User: What do the predictions say about how this 73-residue minibinder sits on tubulin-specific chaperone A from Lepeophtheirus salmonis?
Target: MDQKIKKLKIQTGVVKRLGKEKLSYRKEADMQKAKVEKMKADGRDECEVKKMNECMQESLMMIPDCHRRLENAIPELKAILNEFNSEEYNGNGDVLAAKKALEDSEEHLKAQ
Starting design: SISFRAWIRRVFRFFRRRLAARKKEEDEDDEEETERFLARLLEIIFEAAEKGDDEKEIEKAIDELFFEIEAIQ

Predicted structure:
Amino acid sequence: MDQKIKKLKIQTGVVKRLGKEKLSYRKEADMQKAKVEKMKADGRDECEVKKMNECMQESLMMIPDCHRRLENAIPELKAILNEFNSEEYNGNGDVLAAKKALEDSEEHLKAQ
Amino acid sequence: SISFRAWIRRVFRFFRRRLAARKKEEDEDDEEETERFLARLLEIIFEAAEKGDDEKEIEKAIDELFFEIEAIQ
């Protein structure tokens, strides 16, 4: 595989996965928060509630971490993508996927 | 770091969930493939520990592993 294309595909995957992971951690944190609240209302054992709350806090910590990693990954993808500016790459599937990933990443950076 | 260890645990959970799904569907070829990727993930982590690789180098190796998985599909 062309080394230049491989580099583009890898970094495209990085940006896509970071956005997806950030969203996943938000969803998981919301679910765990609801579970902690239900466990408290049901009078569940304090140790069990504490363990679920720790899982929730870990998920919440991952959101800003994914955000920072995403902010760092985007310029790197843009730099790689700039090597594909010639007309021969118009309509290239990997170039289009990279542009899509950058577009989607704007929404992921706005999400809480 | 704490966030890196949490991320590693989620990568392992991803593969374990994928393996469980493949066993439930009785798809032996996909199951073996998933086991191979899990084994490669373990190798990446053990090699990084032996070399003293930092978290960034481990992350890069895992990104390449995901690229390989996507290339098969």

Advisor: They cannot place it on the target with confidence. Every structure and outcome here is a computed view of the interface, with no laboratory measurement behind it.

User: Binder Ala6 and Arg13, in helix 1, thus have no reliable contacts. Would you expect A6L with R13Y to help the binder engage the target?

Advisor: Yes, the pair should help. Leu6 rests against target Met62, while Tyr13 lies along target Tyr25 and Glu28, hydrogen bonding to the glutamate. Added hydrophobic surface may anchor the helix, though neither replacement is tested alone. This becomes the best design so far.

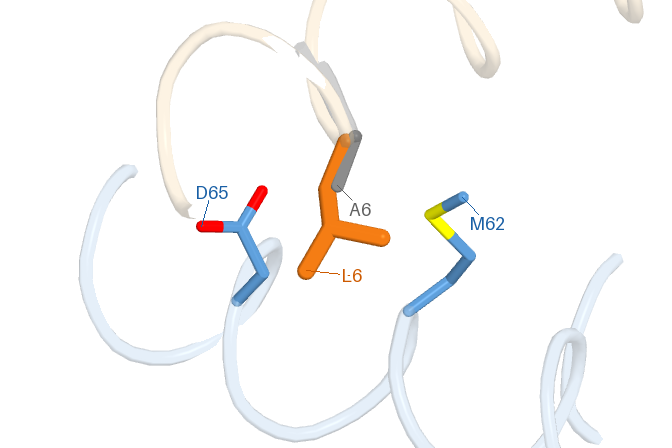
A6L near target Met62 and Asp65, with the old binder laid onto the new pose, the old side chain gray, the new orange and target residues blue. Only one of the repeated predictions is pictured each time, with dashes for its possible hydrogen bonds; a bond that most other predictions lack is treated as absent in the text.

User: Binder Val11, in helix 1, has no lasting target contact. Is the V11T variant a weaker or stronger partner?

Advisor: Much stronger, the predictions suggest, and it is kept. Thr11 makes no lasting contact either, but the pose shifts. Binder Ile2 settles against target Met61, Met62 and Asp65, while binder Ser3 loses its hydrogen bonds to target Asp65 and Arg69. The effect seems indirect, perhaps through how helix 1 sits.

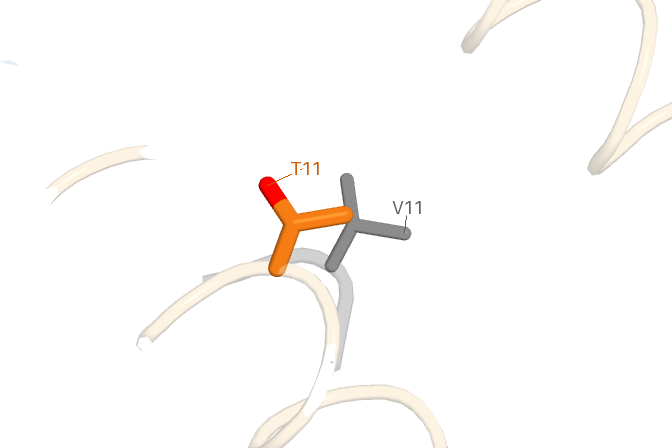
V11T, with no target residue close enough to draw.

User: In helix 3, binder Glu55 forms a salt bridge with target Arg69. Is the E55F variant a stronger binder?

Advisor: No, it is predicted to be far weaker, so Glu55 stays. Phe55 finds no lasting partner, and binder Arg10 loses hydrogen bonds to target Tyr25 and Ser59. Removing a negative charge beside the arginine probably unsettles the wider interface.

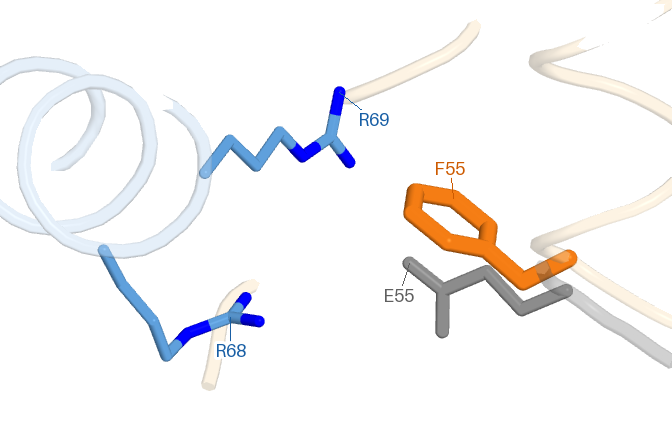
E55F near target Arg68 and Arg69.

User: Binder Trp7, in helix 1, leans against target Arg69. Is binding worse after W7L?

Advisor: Yes, far worse in the predictions, and Trp7 stays. Leu7 still reaches target Arg69, but despite new contacts nearby, binder Ile2 leaves target Met61, Met62 and Asp65. The large indole may brace this end of the helix.

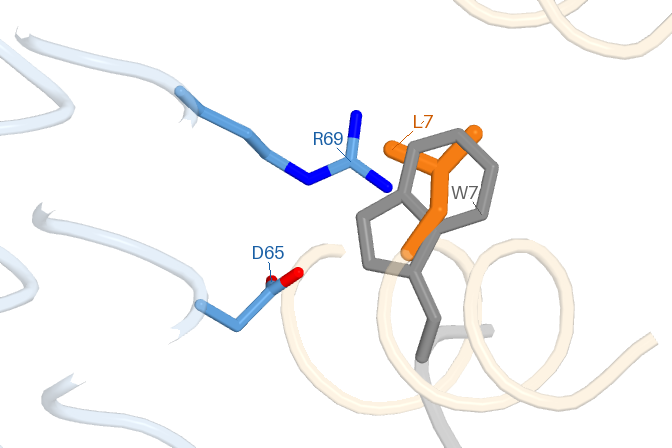
W7L near target Asp65 and Arg69.

User: Binder Arg10 touches target Tyr25 and Met62, pairs with Glu28 and hydrogen bonds to Ser59. Binder Phe14 meets target Arg17 and Glu21, and binder Glu59 pairs with target Arg69. Does R10Q with F14L and E59R beat the best design so far?

Advisor: No, binding is computed to be much weaker, and all three are dropped. Gln10 lacks the salt bridge, Leu14 meets target Glu21, Ser24 and Tyr25, and binder Arg59 brings positive charge beside target Arg69. Binder Glu55 loses its bridge there too. Repulsion plausibly contributes, but the replacements cannot be separated.

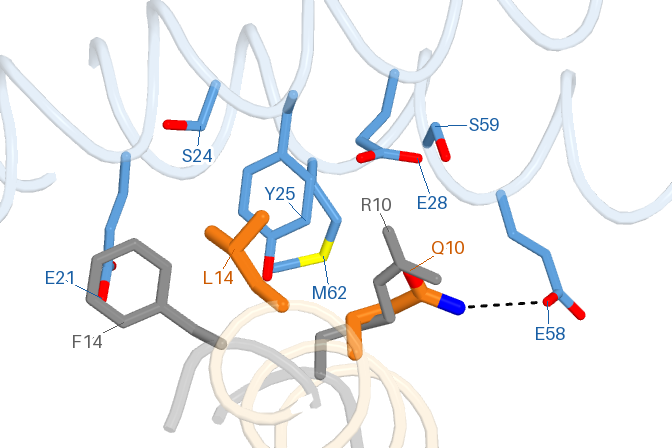
R10Q and F14L near target Glu21, Tyr25, Glu28 and Met62.

User: Binder Trp7 touches target Arg69, while binder Tyr13 and Arg17 hold target Glu28 by a hydrogen bond and a salt bridge. Would you expect W7Y, Y13F and R17K together to help?

Advisor: No, they should hinder engagement, and none is kept. Tyr7 still meets target Arg69, but Phe13, lacking a hydroxyl, only grazes target Glu28, and Lys17 has no lasting partner. Losing polar links to that glutamate may explain it, though the smaller ring at position 7 could contribute.

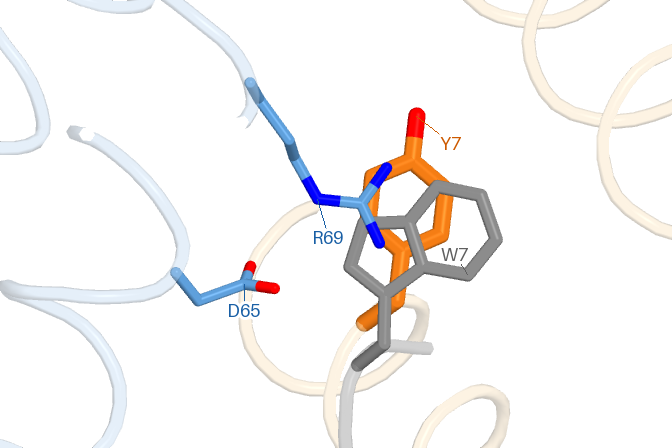
W7Y near target Asp65 and Arg69.

User: Binder Arg10 contacts target Tyr25, Glu28, Ser59 and Met62, binder Tyr13 hydrogen bonds to target Glu28, and binder Arg18 has no regular partner. Is the variant with R10F, Y13R and R18E weaker or stronger?

Advisor: Stronger, the modelling suggests, and all three carry forward. Phe10 nestles among target Tyr25, Glu58, Ser59 and Met62, keeping a backbone hydrogen bond with Tyr25. The restored Arg13 takes over the bridge to target Glu28, and Glu18 pairs with target Lys20. A ring in a partly hydrophobic patch, flanked by complementary charges, seems a good fit, although the credit belongs to the set.

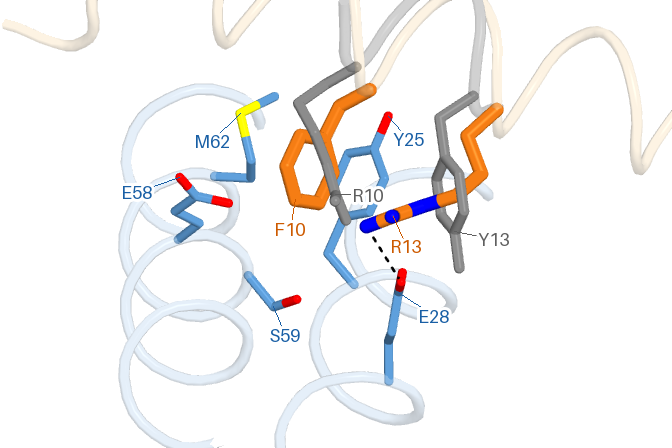
R10F and Y13R near target Tyr25, Glu28, Glu58, Ser59 and Met62.

User: Binder Leu6 touches target Glu58 and Met62, beside the contacts just described for binder Phe10 and Arg13. Do L6K, F10Y and R13N make a stronger binder?

Advisor: No, a far weaker one is predicted, and the variant is discarded. The binder can no longer be placed reliably, so there are no contacts to read. Making the hydrophobic patch more polar while removing a charge partner for target Glu28 may be too much at once.

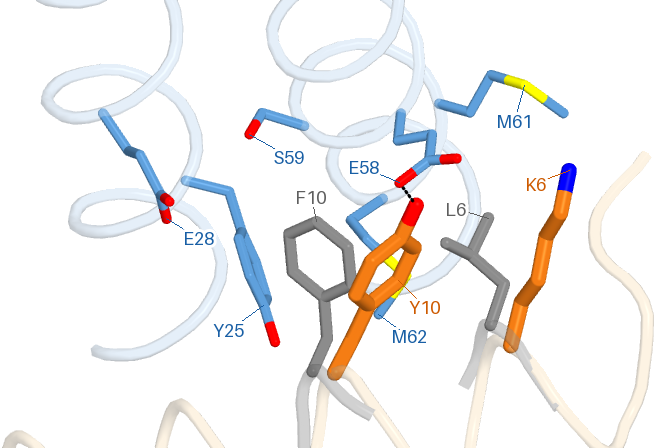
L6K and F10Y near target Tyr25, Glu58, Met61 and Met62.

User: Binder Glu59, in helix 3, forms a salt bridge with target Arg69. Is binding worse after E59G?

Advisor: Yes, it is expected to be worse, so Glu59 stays. Gly59 makes no lasting contact. The lost charge pair is the likely cause, and glycine may also loosen the helix.

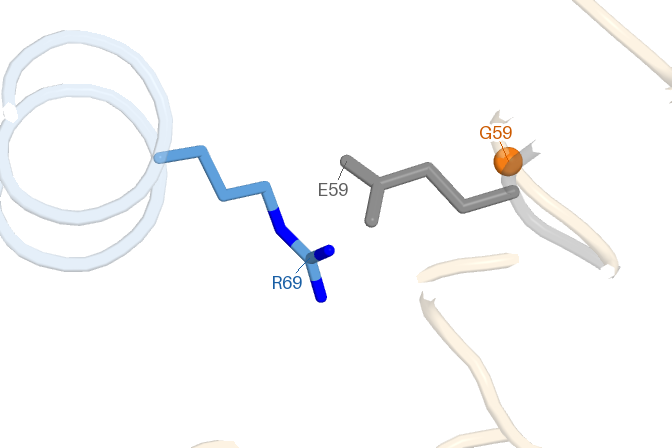
E59G near target Arg69.

User: Is E59L, replacing that same bridging glutamate, stronger than the best design so far?

Advisor: No, it is modelled as weaker and set aside. Leu59 only brushes target Arg69. Leucine suits helices, so the missing charge better explains both this result and the glycine's.

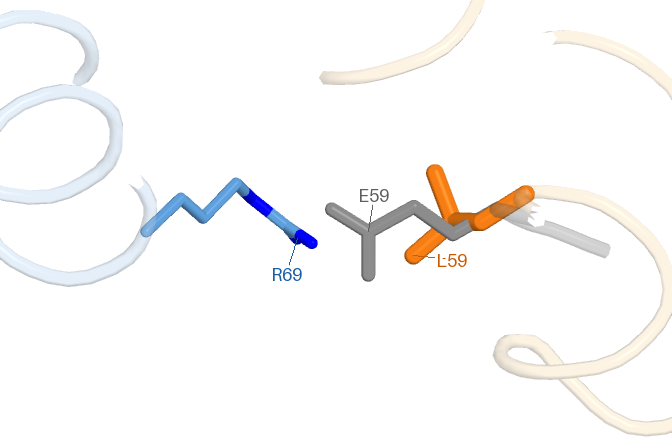
E59L near target Arg69.

User: Binder Arg9, in helix 1, forms a salt bridge with target Glu58. Would you expect R9N to help?

Advisor: No, predicted engagement seems about unchanged, and Arg9 stays. Asn9 has no regular target contact, so this bridge appears dispensable, perhaps because water competes for it.

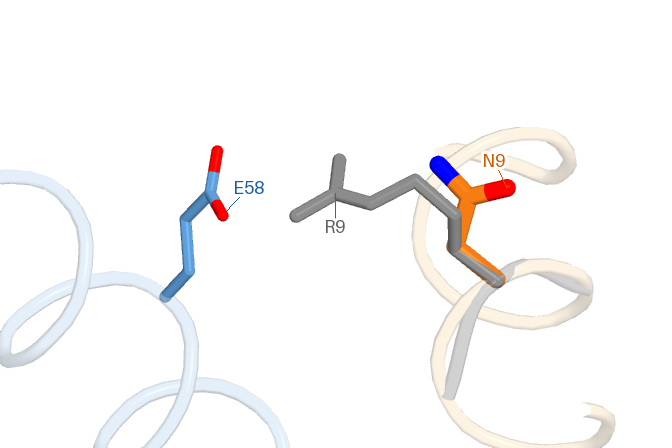
R9N near target Glu58.

User: Binder Phe67, in helix 3, lies against target Met1, Lys6, Lys9 and Ile10. Is the F67W variant a weaker or stronger partner?

Advisor: Stronger, by prediction, and it becomes the best design so far. Trp67 touches the same residues, and binder Glu59 now also nestles against target Arg69. The broader ring probably covers more of this patch, where lysine stems add hydrophobic surface.

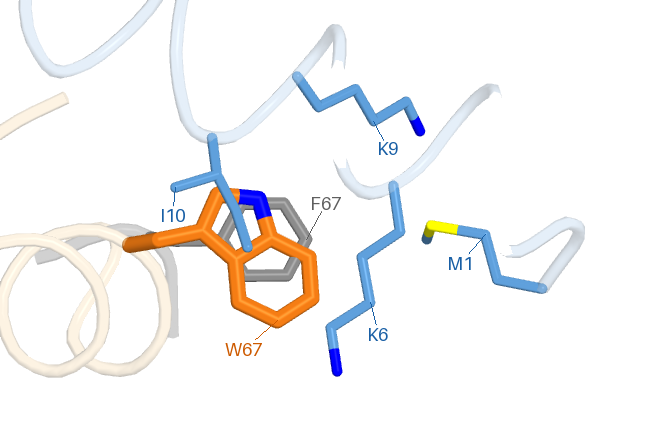
F67W near target Met1, Lys6, Lys9 and Ile10.

User: Binder Leu41, in helix 2, has no regular target contact, while Trp67 covers that patch. Is the variant with L41M and W67F a stronger binder?

Advisor: No, it is expected to bind about as well, and is not adopted. Met41 gains no partner and Phe67 keeps the patch, though binder Glu55 loses its bridge to target Arg69 and binder Glu59 fits less closely. Either Met41 compensates or tryptophan's advantage is modest.

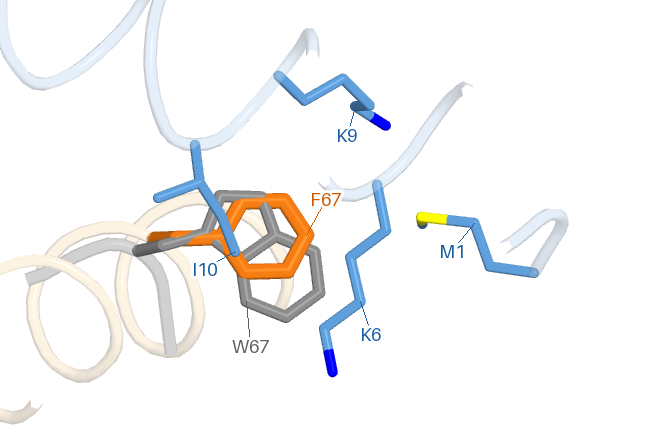
W67F near target Met1, Lys6, Lys9 and Ile10.

User: Binder Glu59 both rests against target Arg69 and pairs with its charge. Is binding worse after E59M?

Advisor: Yes, it is computed to be far worse, so Glu59 remains. Met59 touches the arginine without a salt bridge, and binder Arg17 loses a hydrogen bond to target Ser24. As with glycine and leucine, the missing negative charge seems to matter.

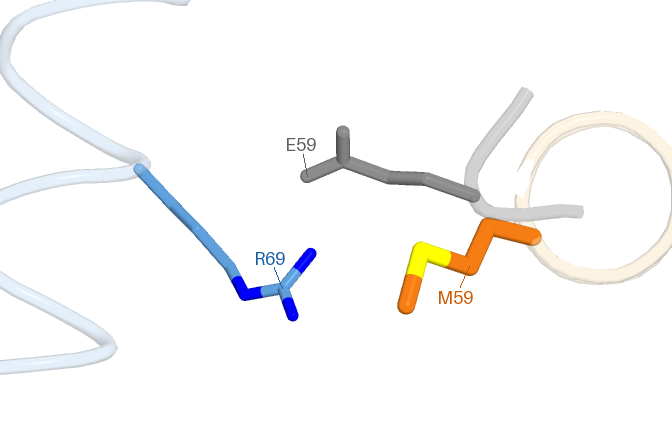
E59M near target Arg69.

User: Binder Ile2, in a loop, touches target Met61, Met62 and Asp65. Binder Thr34, in helix 2, has no regular partner, and Trp67 covers the patch around target Ile10. Does I2V with T34M and W67F beat the best design so far?

Advisor: No, it is predicted to be much weaker and is dropped. Val2 and Phe67 keep their neighbors, and Met34 gains none. Binder Glu55 loses its bridge to target Arg69, and binder Glu59 its close fit. The contacts do not single out a cause.

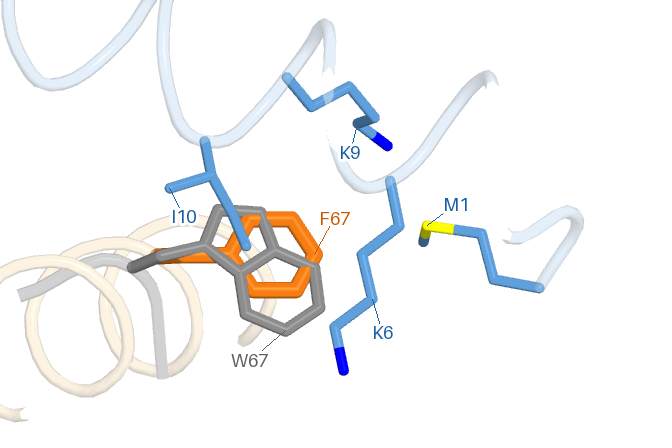
W67F near target Met1, Lys6, Lys9 and Ile10.

User: Would you expect I2V alone, at that contact with target Met61, Met62 and Asp65, to help?

Advisor: No, it should greatly hinder engagement, so Ile2 stays. Val2 touches the same residues, yet the same contacts with target Arg69 disappear. A side chain one carbon shorter may fit less snugly and let the binder shift, which could also account for the previous result.

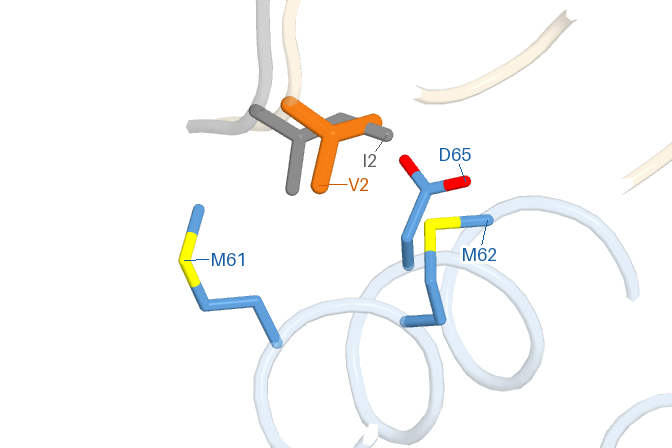
I2V near target Met61, Met62 and Asp65.

User: Binder Trp67 touches target Met1, Lys6, Lys9 and Ile10, while binder Ala71, in a loop, has no lasting contact. Is W67F with A71E weaker or stronger?

Advisor: Weaker, the predictions suggest, and neither is kept. Phe67 holds the patch and Glu71 pairs with target Lys9, but binder Glu59 fits less closely against target Arg69. A bridge from a flexible end may add too little to offset the smaller ring.

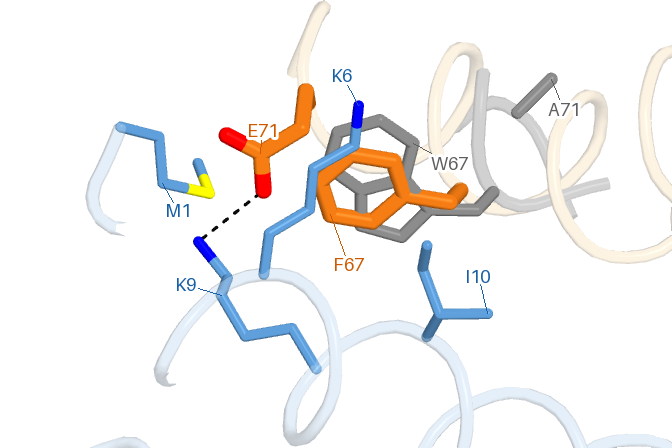
W67F and A71E near target Met1, Lys6, Lys9 and Ile10.

User: Binder Arg9 pairs with target Glu58, binder Phe10 sits among target Tyr25, Glu58, Ser59 and Met62, and binder Phe14 spans target Arg17, Lys20, Glu21, Ser24 and Tyr25. Do R9H, F10W and F14N make a stronger binder?

Advisor: No, the modelled binding is far weaker, and they are dropped. His9 has no lasting partner, Trp10 also reaches target Glu28 but loses the backbone hydrogen bond, and Asn14 contacts only target Glu21 and Tyr25, with hydrogen bonds to both. Since position 9 tolerates asparagine, crowding at 10 or lost coverage at 14 seems the likelier cause.

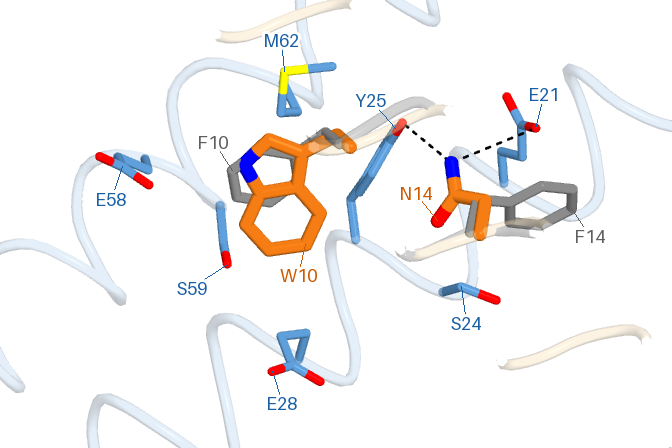
F10W and F14N near target Glu21, Tyr25, Glu28 and Met62.

User: Which design is best overall, and what does this target want?

Advisor: The best carries A6L, R10F, V11T, R18E and F67W. It has a confidently modelled interface and is predicted to bind far better than the start.
Final design: SISFRLWIRFTFRFFRRELAARKKEEDEDDEEETERFLARLLEIIFEAAEKGDDEKEIEKAIDELFWEIEAIQ

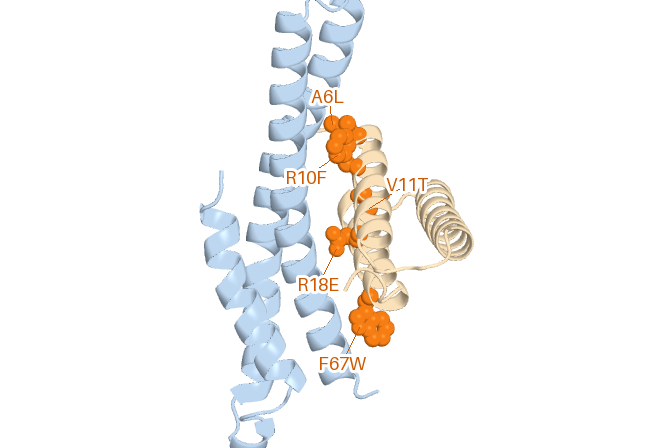
The final complex, with the target pale blue, the binder pale orange and side chains that differ from the start as orange spheres.

The predictions favor a hydrophobic face along the binder's first helix and the loop before it: Ile2, Leu6 and Phe10 around target Met62, Trp7 against target Arg69, and Phe14 beside target Tyr25. Binder Thr11 helps without a direct contact. In helix 3, binder Phe66 meets target Arg17, and a large ring at position 67, preferably tryptophan, covers the patch around target Ile10.

They also favor complementary charges, most clearly binder Glu55 and Glu59 at target Arg69. Binder Arg13 and Arg17 pair with target Glu28, binder Glu18 with target Lys20, and binder Asp63 with target Arg17, though none of these is tested alone. Binder Arg9 appears optional.

They disfavor removing the negative charge at binder positions 55 or 59, shrinking Ile2 or Trp7 and, on evidence from combined replacements only, making the hydrophobic face more polar.